The target is a Tat pathway signal sequence domain protein from Chromatiaceae.

Target sequence: MTQSSRIPSALALVTTLFCAPAQAATPPEGGLEVELNKLEQRADACVTYLVFGNRTAVDLTSLQLELVLFDDQGLIQQRLALEAAPLAAGKTSVKLFEVADTRCEQIGRILVNGIGACSSAEGTLTDCLQRIEPSSRLSTKLFK

Starting minibinder sequence: MIERLRFDDFEDFLRVYRELAEELDVDDDDILPYARVYPRSGRVEYYIYVLKDGELEAFESEA

Here is the predicted structure of the unmutated complex.
């Protein structure tokens, strides 16, 4: 009777477990321009001007942005949905929204948090967030 | 003549906006979507301004 179970095989050791290749698609740049162009102070609201530039070859029938507004202290204040379509290929369009009871300097940043819908006459497009190019002419930033 | 439609729900606003943009014999520039956001309550009001005969005037909302 031999007891041979005392072999410590603790030397097996390759714990290299990086298996799945993470596939990160580089987003296309220069497709859908969104510019924060102006903040206009009104008596009881701040009016926000966004300039959309469609630099794709596709006429958009829907482009819903989910926006998140941050205050000047960096706190999340509000979410809203914005429809930027119809937006023909090559077209520039201005969309406005206003923030009630808010001075324009209280708006710290605006995030394009996601795309609610993006479509053409030919169907749904799934890469529109990657195509978004946010910019700002102001110290207030528009980012994704 | 300027007509203002008001919606409290984005999906209702969007359905009507798309119908107006597709079914009216007007350019898309004659239909102006607009939103008013209320940060403290979290409420959003959606509007569609419909321009008729080339006039744009302030329109009363519901009292």
């Amino acid at each position: 009777m031999t007891q041979s179970s005392r072999i410590p095989s603790a030397l097996a050791l390759v714990t290299t477990l990086f298996c799945a290749p993470a596939q990160a698609a580089t987003p296309p740049e220069g497709g859908l321009e969104v510019e924060l162009n102006k903040l206009e102070q009104r008596a009881d609201a701040c009016v926000t001007y966004l300039v959309f530039g469609n630099r794709t070859a596709v006429d958009l029938t829907s482009l819903q942005l989910e926006l998140v507004l941050f205050d000047d202290q960096g706190l999340i204040q509000q979410r809203l949905a914005l429809e930027a379509a119809p937006l023909a290929a090559g077209k520039t369009s201005v969309k406005l929204f206003e923030v009630a009871d808010t001075r324009c300097e209280q708006i710290g940043r605006i995030l394009v948090n996601g795309i609610g819908a993006c479509s053409s006459a030919e169907g749904t497009l799934t890469d529109c967030l990657q195509r978004i190019e946010p910019s700002s002419r102001l110290s207030t930033k528009l980012f994704k | 003549m300027i007509e203002r439609l008001r919606f409290d729900d984005f999906e209702d606003f969007l359905r009507v906006y798309r119908e107006l943009a597709e079914e009216l014999d007007v350019d898309d520039d004659d239909i102006l979507p607009y939103a008013r956001v209320y940060p403290r309550s979290g409420r959003v009001e959606y509007y569609i301004y419909v321009l008729k005969d080339g006039e744009l005037e302030a329109f009363e909302s519901e009292a």

All structures and changes in binding described here are computational predictions, and none has been checked by experiment.

The first candidate carries Y34E, and its predicted binding strength seems lower than that of the starting design. Binder Tyr34, in strand 2, lies against target Leu96 and Glu98 and hydrogen-bonds to the latter. Glutamate still reaches Leu96, but it loses the hydrogen bond and sets a negative charge beside Glu98, so repulsion probably contributes. The starting sequence remains the working design.

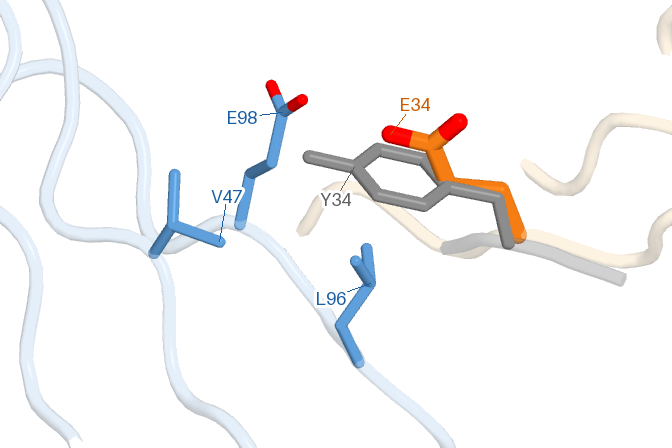
Y34E near target Val47, Leu96 and Glu98, with the old side chain in gray, the new one in orange and target residues in blue. Each close-up shows one of several predicted models, with close polar atoms joined by dashes; the text follows the consensus of the predictions, so the two can differ.

With E60L, in strand 5, modelled affinity is seemingly higher than that of the working design. Binder Glu60 has no lasting contact with the target, whereas leucine settles against target Tyr49 and Leu96, plausibly covering nonpolar surface that suits a carboxylate poorly. Elsewhere, binder Asp28 gains a salt bridge to target Lys91. E60L is carried forward.

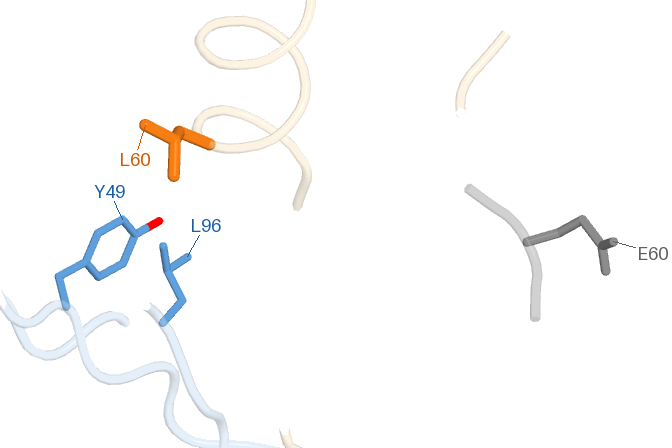
E60L beside target Tyr49 and Leu96, with the old binder superimposed on the new pose.

When A63R is introduced at the binder's C-terminus, predicted binding stays put. The alanine only grazes target Arg42, while the arginine rests against it and forms a salt bridge with target Glu98. The added contacts bring no evident benefit, perhaps because the nearby like charge offsets the attraction, and the substitution is not kept.

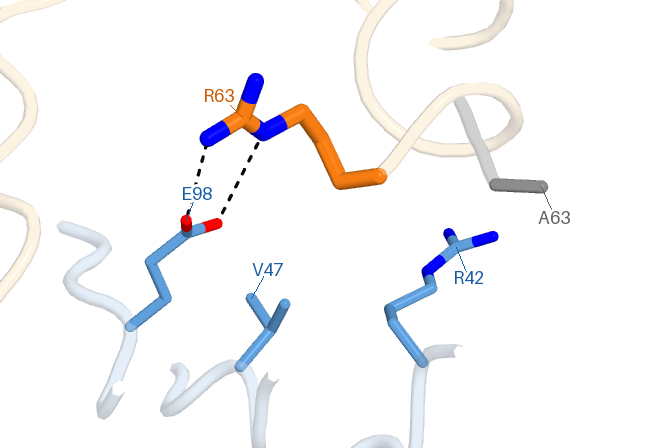
A63R with target Arg42, Val47 and Glu98.

Taken alone, the E62M candidate may well bind as tightly as the working design, according to the prediction. Binder residue 62, in strand 5, hydrogen-bonds to target Arg42 through its backbone, which either amino acid can do. New contacts elsewhere, from the binder Tyr38 backbone to target Gln78 and from binder Arg40 to target Asp101, yield no net gain. Glu62 stays.

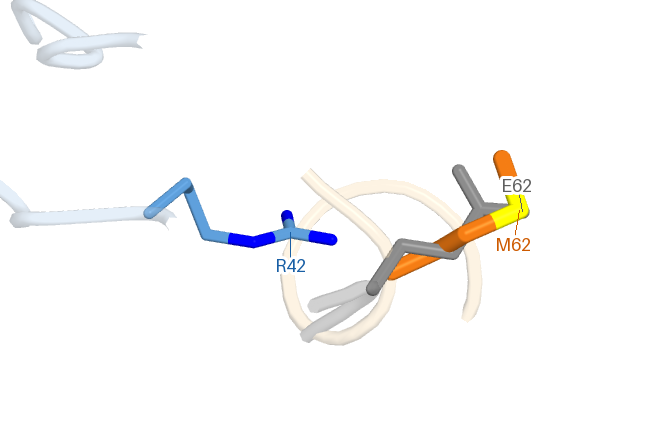
E62M next to target Arg42.

Computed binding for the candidate combining A35T, R36K, V37I and L60E trails that of the working design. In binder strand 2, Thr35 and Ile37 preserve the contacts of the residues they replace. Lys36 keeps the salt bridge to target Glu98 but gives up target Asp44 and Ala100. Restoring binder Glu60 removes the packing against target Tyr49 and Leu96, and binder Asp28 loses its salt bridge to target Lys91. The cost cannot be assigned to any one substitution, and none is retained.

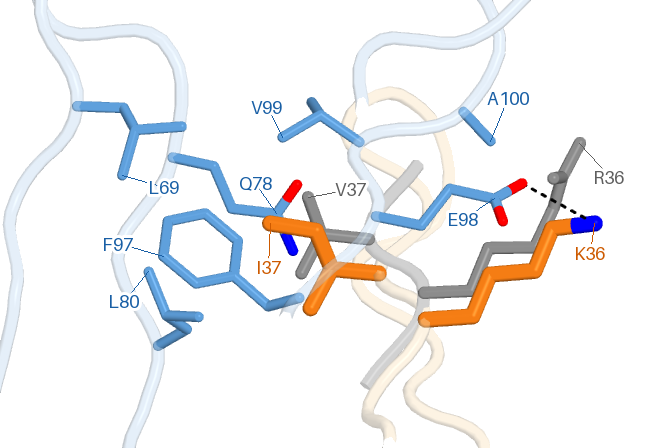
V37I and R36K among target Gln78, Leu80, Glu98, Val99 and Ala100.

Relative to the working design, the loop substitution D28L keeps predicted affinity at baseline. Binder residue 28 trades its salt bridge with target Lys91 for nonpolar contact with target Pro86, and binder Tyr17 loses its hydrogen bond to the backbone of target Ala85. The gain and the losses may roughly cancel. The working design keeps Asp28.

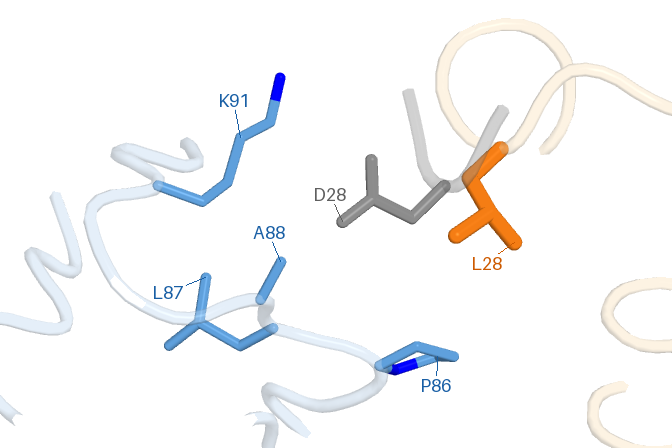
D28L near target Pro86, Leu87, Ala88 and Lys91.

For the candidate with L14P, A35G, V44A and F59M, modelled binding strength seems far lower than for the working design. No reliable bound structure emerges, so only the earlier contacts can be read. Binder Leu14, in helix 1, leans on target Glu83, and Ala35 pairs its backbone with target Glu98, while Val44 and Phe59 are peripheral. Proline could break the helix and glycine could loosen the strand, but neither effect is isolated here. The set is discarded.

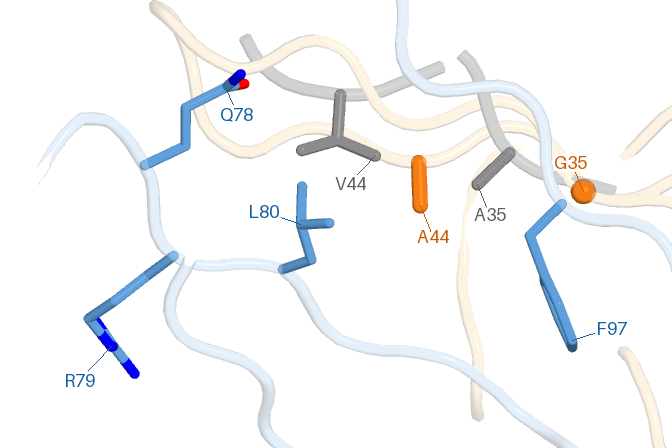
A35G and V44A with target Gln78, Arg79, Leu80 and Phe97.

With A35G by itself, predicted affinity is seemingly lower than that of the working design. The backbone hydrogen bond to target Glu98 survives, and binder Tyr38 even gains one to target Gln78, so the contacts do not explain the decline. Glycine's flexibility may make strand 2 more costly to hold in its bound shape. The drop is smaller than for the preceding combination, suggesting that the other substitutions there added harm. Glycine is not adopted.

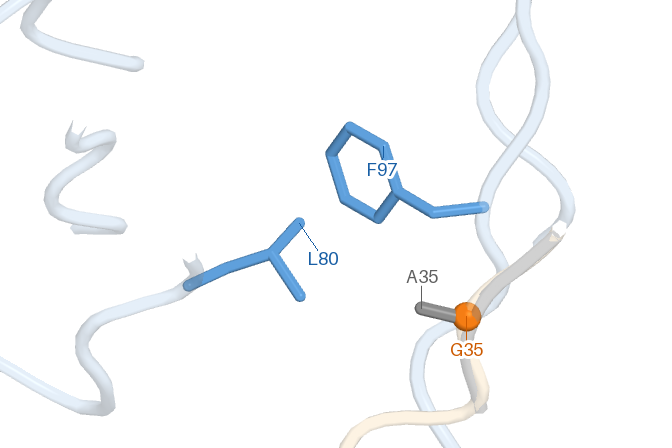
A35G beside target Leu80 and Phe97.

When F13Y, L14M, Y17V and P39G are made together, computed binding goes down sharply, and the binder cannot be placed on the target with confidence. In the working design, helix residues Leu14 and Tyr17 meet target Glu83, Tyr17 also engages target Ala85 and Pro86, and loop residue Pro39 sits on target Val99. Binder Phe13 makes no persistent contact. Disturbing both the helix and the loop may be too much, although the individual effects are unknown. All four are dropped.

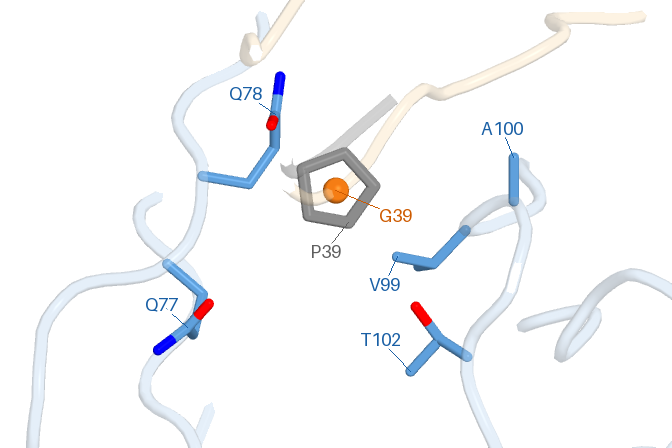
P39G, overlaid on the earlier design's pose, near target Gln77, Gln78, Val99 and Ala100.

On its own, A35P may well make the binder hold the target more tightly than the working design does, as modelled. Proline keeps the backbone hydrogen bond with target Glu98 and adds packing against target Leu80, Leu82 and Phe97. Proline often disrupts strands because it lacks an amide hydrogen, but its carbonyl can still accept a hydrogen bond. Here its ring appears to fill a hydrophobic patch while restraining the backbone, which would also fit the loss with glycine. A35P joins E60L in the working design.

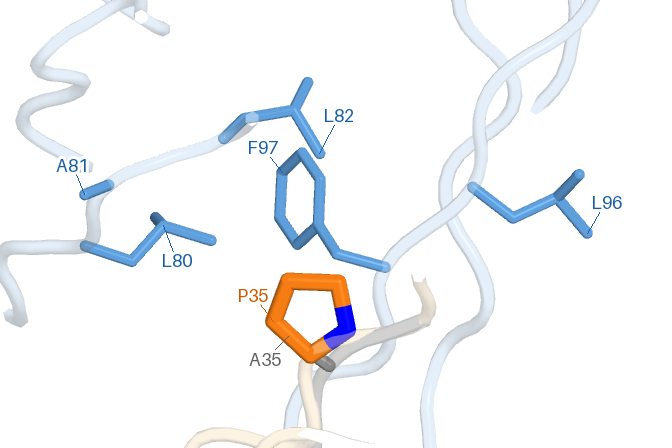
A35P with target Leu80, Ala81, Leu82, Leu96 and Phe97.

Predicted binding by the candidate carrying D28E, R36K, L60E and A63R surpasses that of the working design. Binder Asp28, by now only brushing target Lys91, gives way to a glutamate that lies against target Pro86. The other contact changes are losses. Binder Lys36 holds target Glu98 but not Asp44 or Ala100, Glu60 and Arg63 make no stable contact, and Tyr17 leaves target Glu83, Ala85 and Pro86.

The contacts therefore do not account for the improvement. R36K and L60E also appear in an earlier, unfavorable combination, and D28E is not tested alone, so no single substitution earns the credit. All four are carried forward, which undoes E60L.

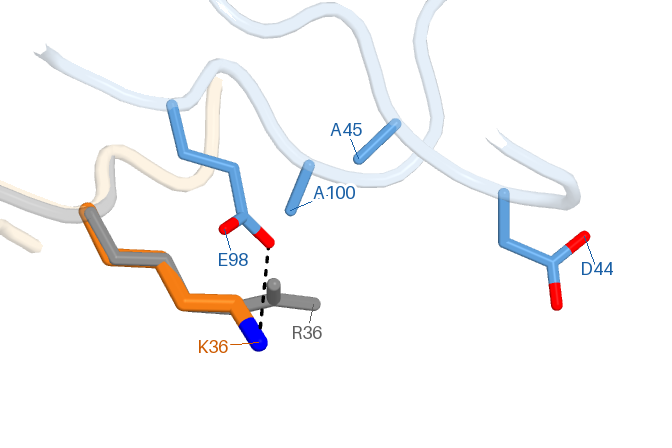
R36K near target Asp44, Ala45, Glu98 and Ala100.

Against this new baseline, P35T greatly lowers computed affinity. Threonine maintains the backbone hydrogen bond to target Glu98 but loses the packing against target Leu80, Leu82 and Phe97. Binder Arg18 also loses its salt bridge to target Glu83, and the return of binder Tyr17 to target Glu83 and Ala85 does not compensate. A partly polar, branched side chain appears to be a poor stand-in for the ring. Pro35 is retained.

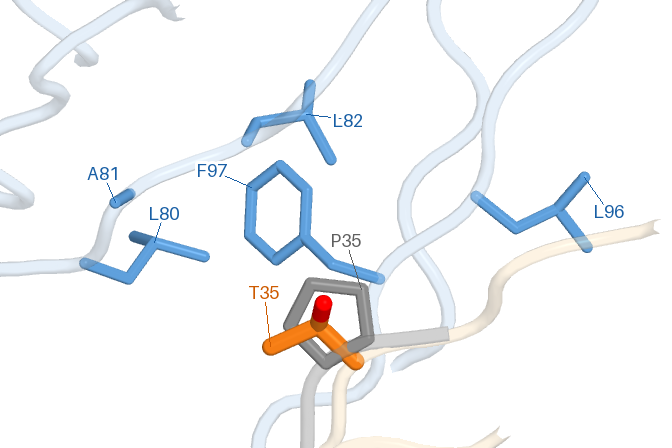
P35T beside target Leu80, Leu82 and Phe97.

With L32Y, P33Q, V37F and R40H, predicted binding strength seems much lower than for the working design. Binder Gln33 hydrogen-bonds to the backbone of target Glu83 but lacks proline's contact with target Lys95. Phe37 keeps the backbone pairing, yet its ring meets target Phe97 in place of Val99, and binder Pro39 comes away from target Gln77. Binder positions 32 and 40 contribute little before or after. Extra bulk at 37 and the loss of Pro33 are both plausible causes, and the candidate is set aside.

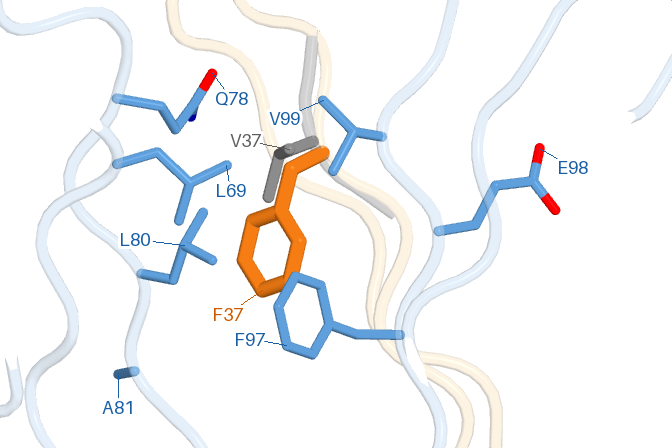
V37F among target Gln78, Leu80, Phe97 and Val99.

For the combination of R18M, L32I, Y34H and R40Y, modelled affinity is seemingly far below that of the working design. Binder Met18 touches target Glu83 but cannot replace arginine's salt bridge. His34 still hydrogen-bonds to target Glu98 without packing against it, and Ile32 has no steady partner. Binder Pro33 also parts from target Lys95, and Pro35 from target Leu80 and Leu82. These losses apparently outweigh the gains, which include hydrogen bonds from binder Tyr40 to target Asp71 and Gln77. The working design is unchanged.

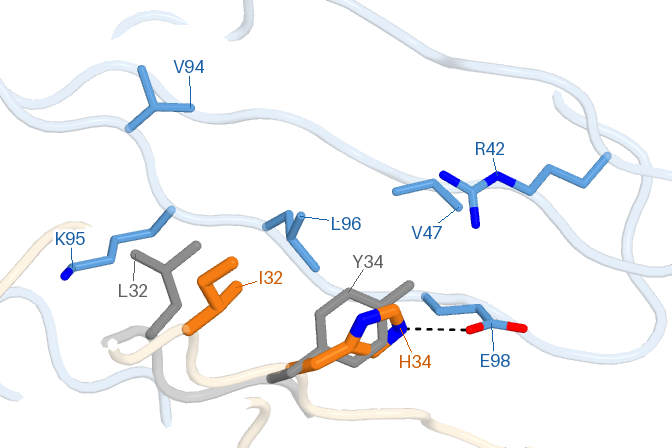
Y34H and L32I with target Val94, Lys95, Leu96 and Glu98.

With P33I alone, predicted binding goes down steeply. Binder Pro33, in strand 2, nestles against target Glu83 and Lys95, whereas isoleucine only skims target Glu83 and Leu96. The effect spreads to binder Pro35, which loses contact with target Leu80 and Leu82. This suggests that Pro33 helps set the shape of the strand, a role that hydrophobicity alone does not fill. Pro33 stays.

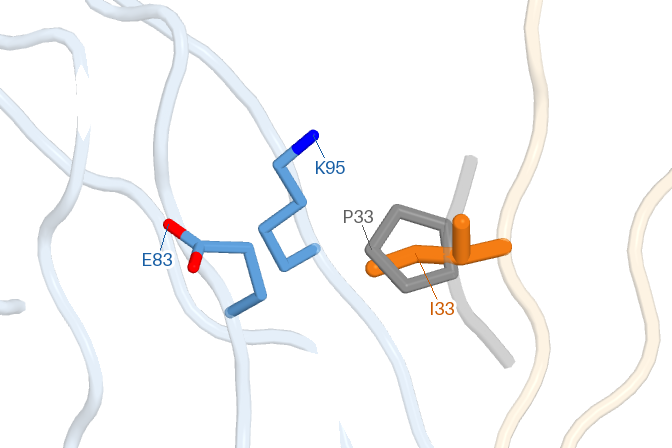
P33I near target Glu83 and Lys95.

The candidate with F10L, L14F, K36A and Y38F may well bind far less tightly than the working design, by prediction, and it yields no dependable bound arrangement. Before substitution, binder Phe10 and Leu14 together cover target Gln64, Ala81 and Glu83, Lys36 forms a salt bridge with target Glu98, and Tyr38 rests on target Ala100. Reshaping the helix face and removing the positive charge could each matter, but their shares cannot be separated. None of the four is kept.

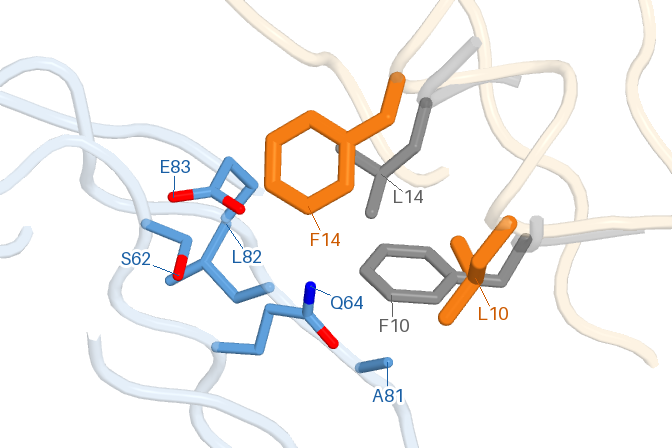
L14F and F10L, overlaid on the earlier design's pose, near target Gln64, Ala81 and Glu83.

Computed binding with D29Q, P33Q, V37R and P39T falls far behind that of the working design, and the binder's position is again uncertain. The substitutions remove the charge that binder Asp29 offers target Lys91, along with the prolines that contact target Glu83 and Lys95 (Pro33) and Gln77 and Val99 (Pro39). They also put arginine where binder Val37 fits against target Gln78, Leu80 and Val99. A long, charged side chain probably suits that largely nonpolar site poorly, though it is only one possible cause. The set is not adopted.

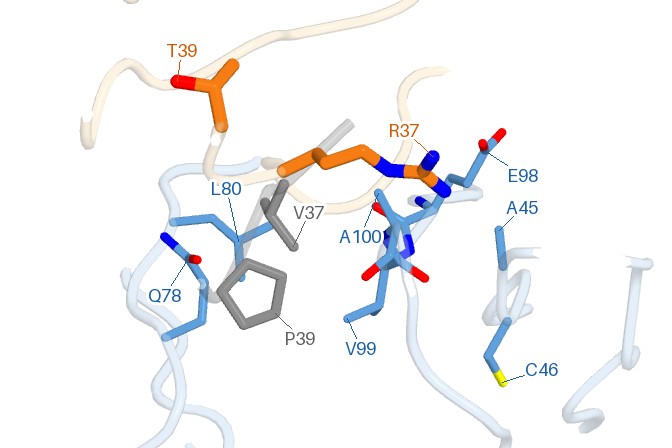
V37R and P39T, overlaid on the earlier design's pose, with target Gln78, Leu80, Val99 and Ala100.

With the working design as the baseline, P33S, Y34E, P35I and K36R together lower predicted affinity by a wide margin, and no trustworthy complex is obtained. This stretch of binder strand 2 otherwise contacts target Lys95, Glu98 and the hydrophobic patch around Phe97. The result agrees with the single substitutions P33I, Y34E and P35T, while arginine at 36 is compatible with the modelled interface of earlier designs. The working design stands.

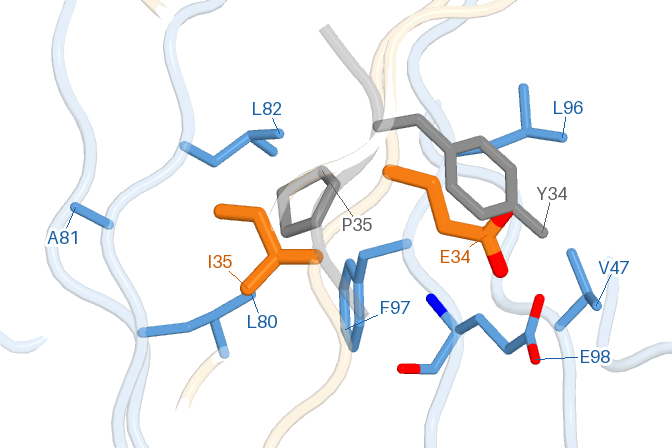
P35I and Y34E, overlaid on the earlier design's pose, with target Leu80, Leu82, Phe97 and Glu98.

The best design overall differs from the start by D28E, A35P, R36K and A63R. It is predicted to bind far more strongly than the starting design, and its interface is modelled with confidence.

Final sequence: MIERLRFDDFEDFLRVYRELAEELDVDEDDILPYPKVYPRSGRVEYYIYVLKDGELEAFESER

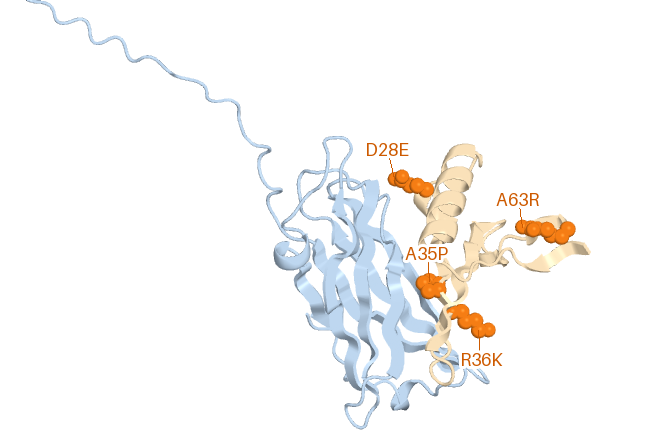
The whole final complex, with the target in pale blue, the binder in pale orange and side chains that differ from the start as orange spheres.

For this target, the predictions favor a binder whose strand 2 pairs its backbone with target Glu98 and Ala100 through positions 35 and 37. The clearest side-chain preferences are proline at binder position 35, against target Leu80, Leu82 and Phe97, and proline at 33, against target Glu83 and Lys95. Tyrosine at 34 supplies packing and a hydrogen bond to target Glu98. Evidence from combined substitutions is less direct, but it is consistent with a positive charge at 36, a compact nonpolar residue such as valine at 37 and proline at 39. On the binder helix, it is likewise consistent with keeping Phe10 and Leu14 over target Gln64, and Arg18 paired with target Glu83.

The predictions disfavor a negative charge at binder position 34, glycine or threonine at 35, isoleucine at 33 and, less certainly, bulky or charged residues at 37 and proline within the helix. Binder positions 28, 62 and 63 tolerate the changes tried, and leucine at 60 helps in one background but is absent from the best design. Added contacts at these margins do not reliably raise predicted affinity, so preserving the fit of strand 2 comes first.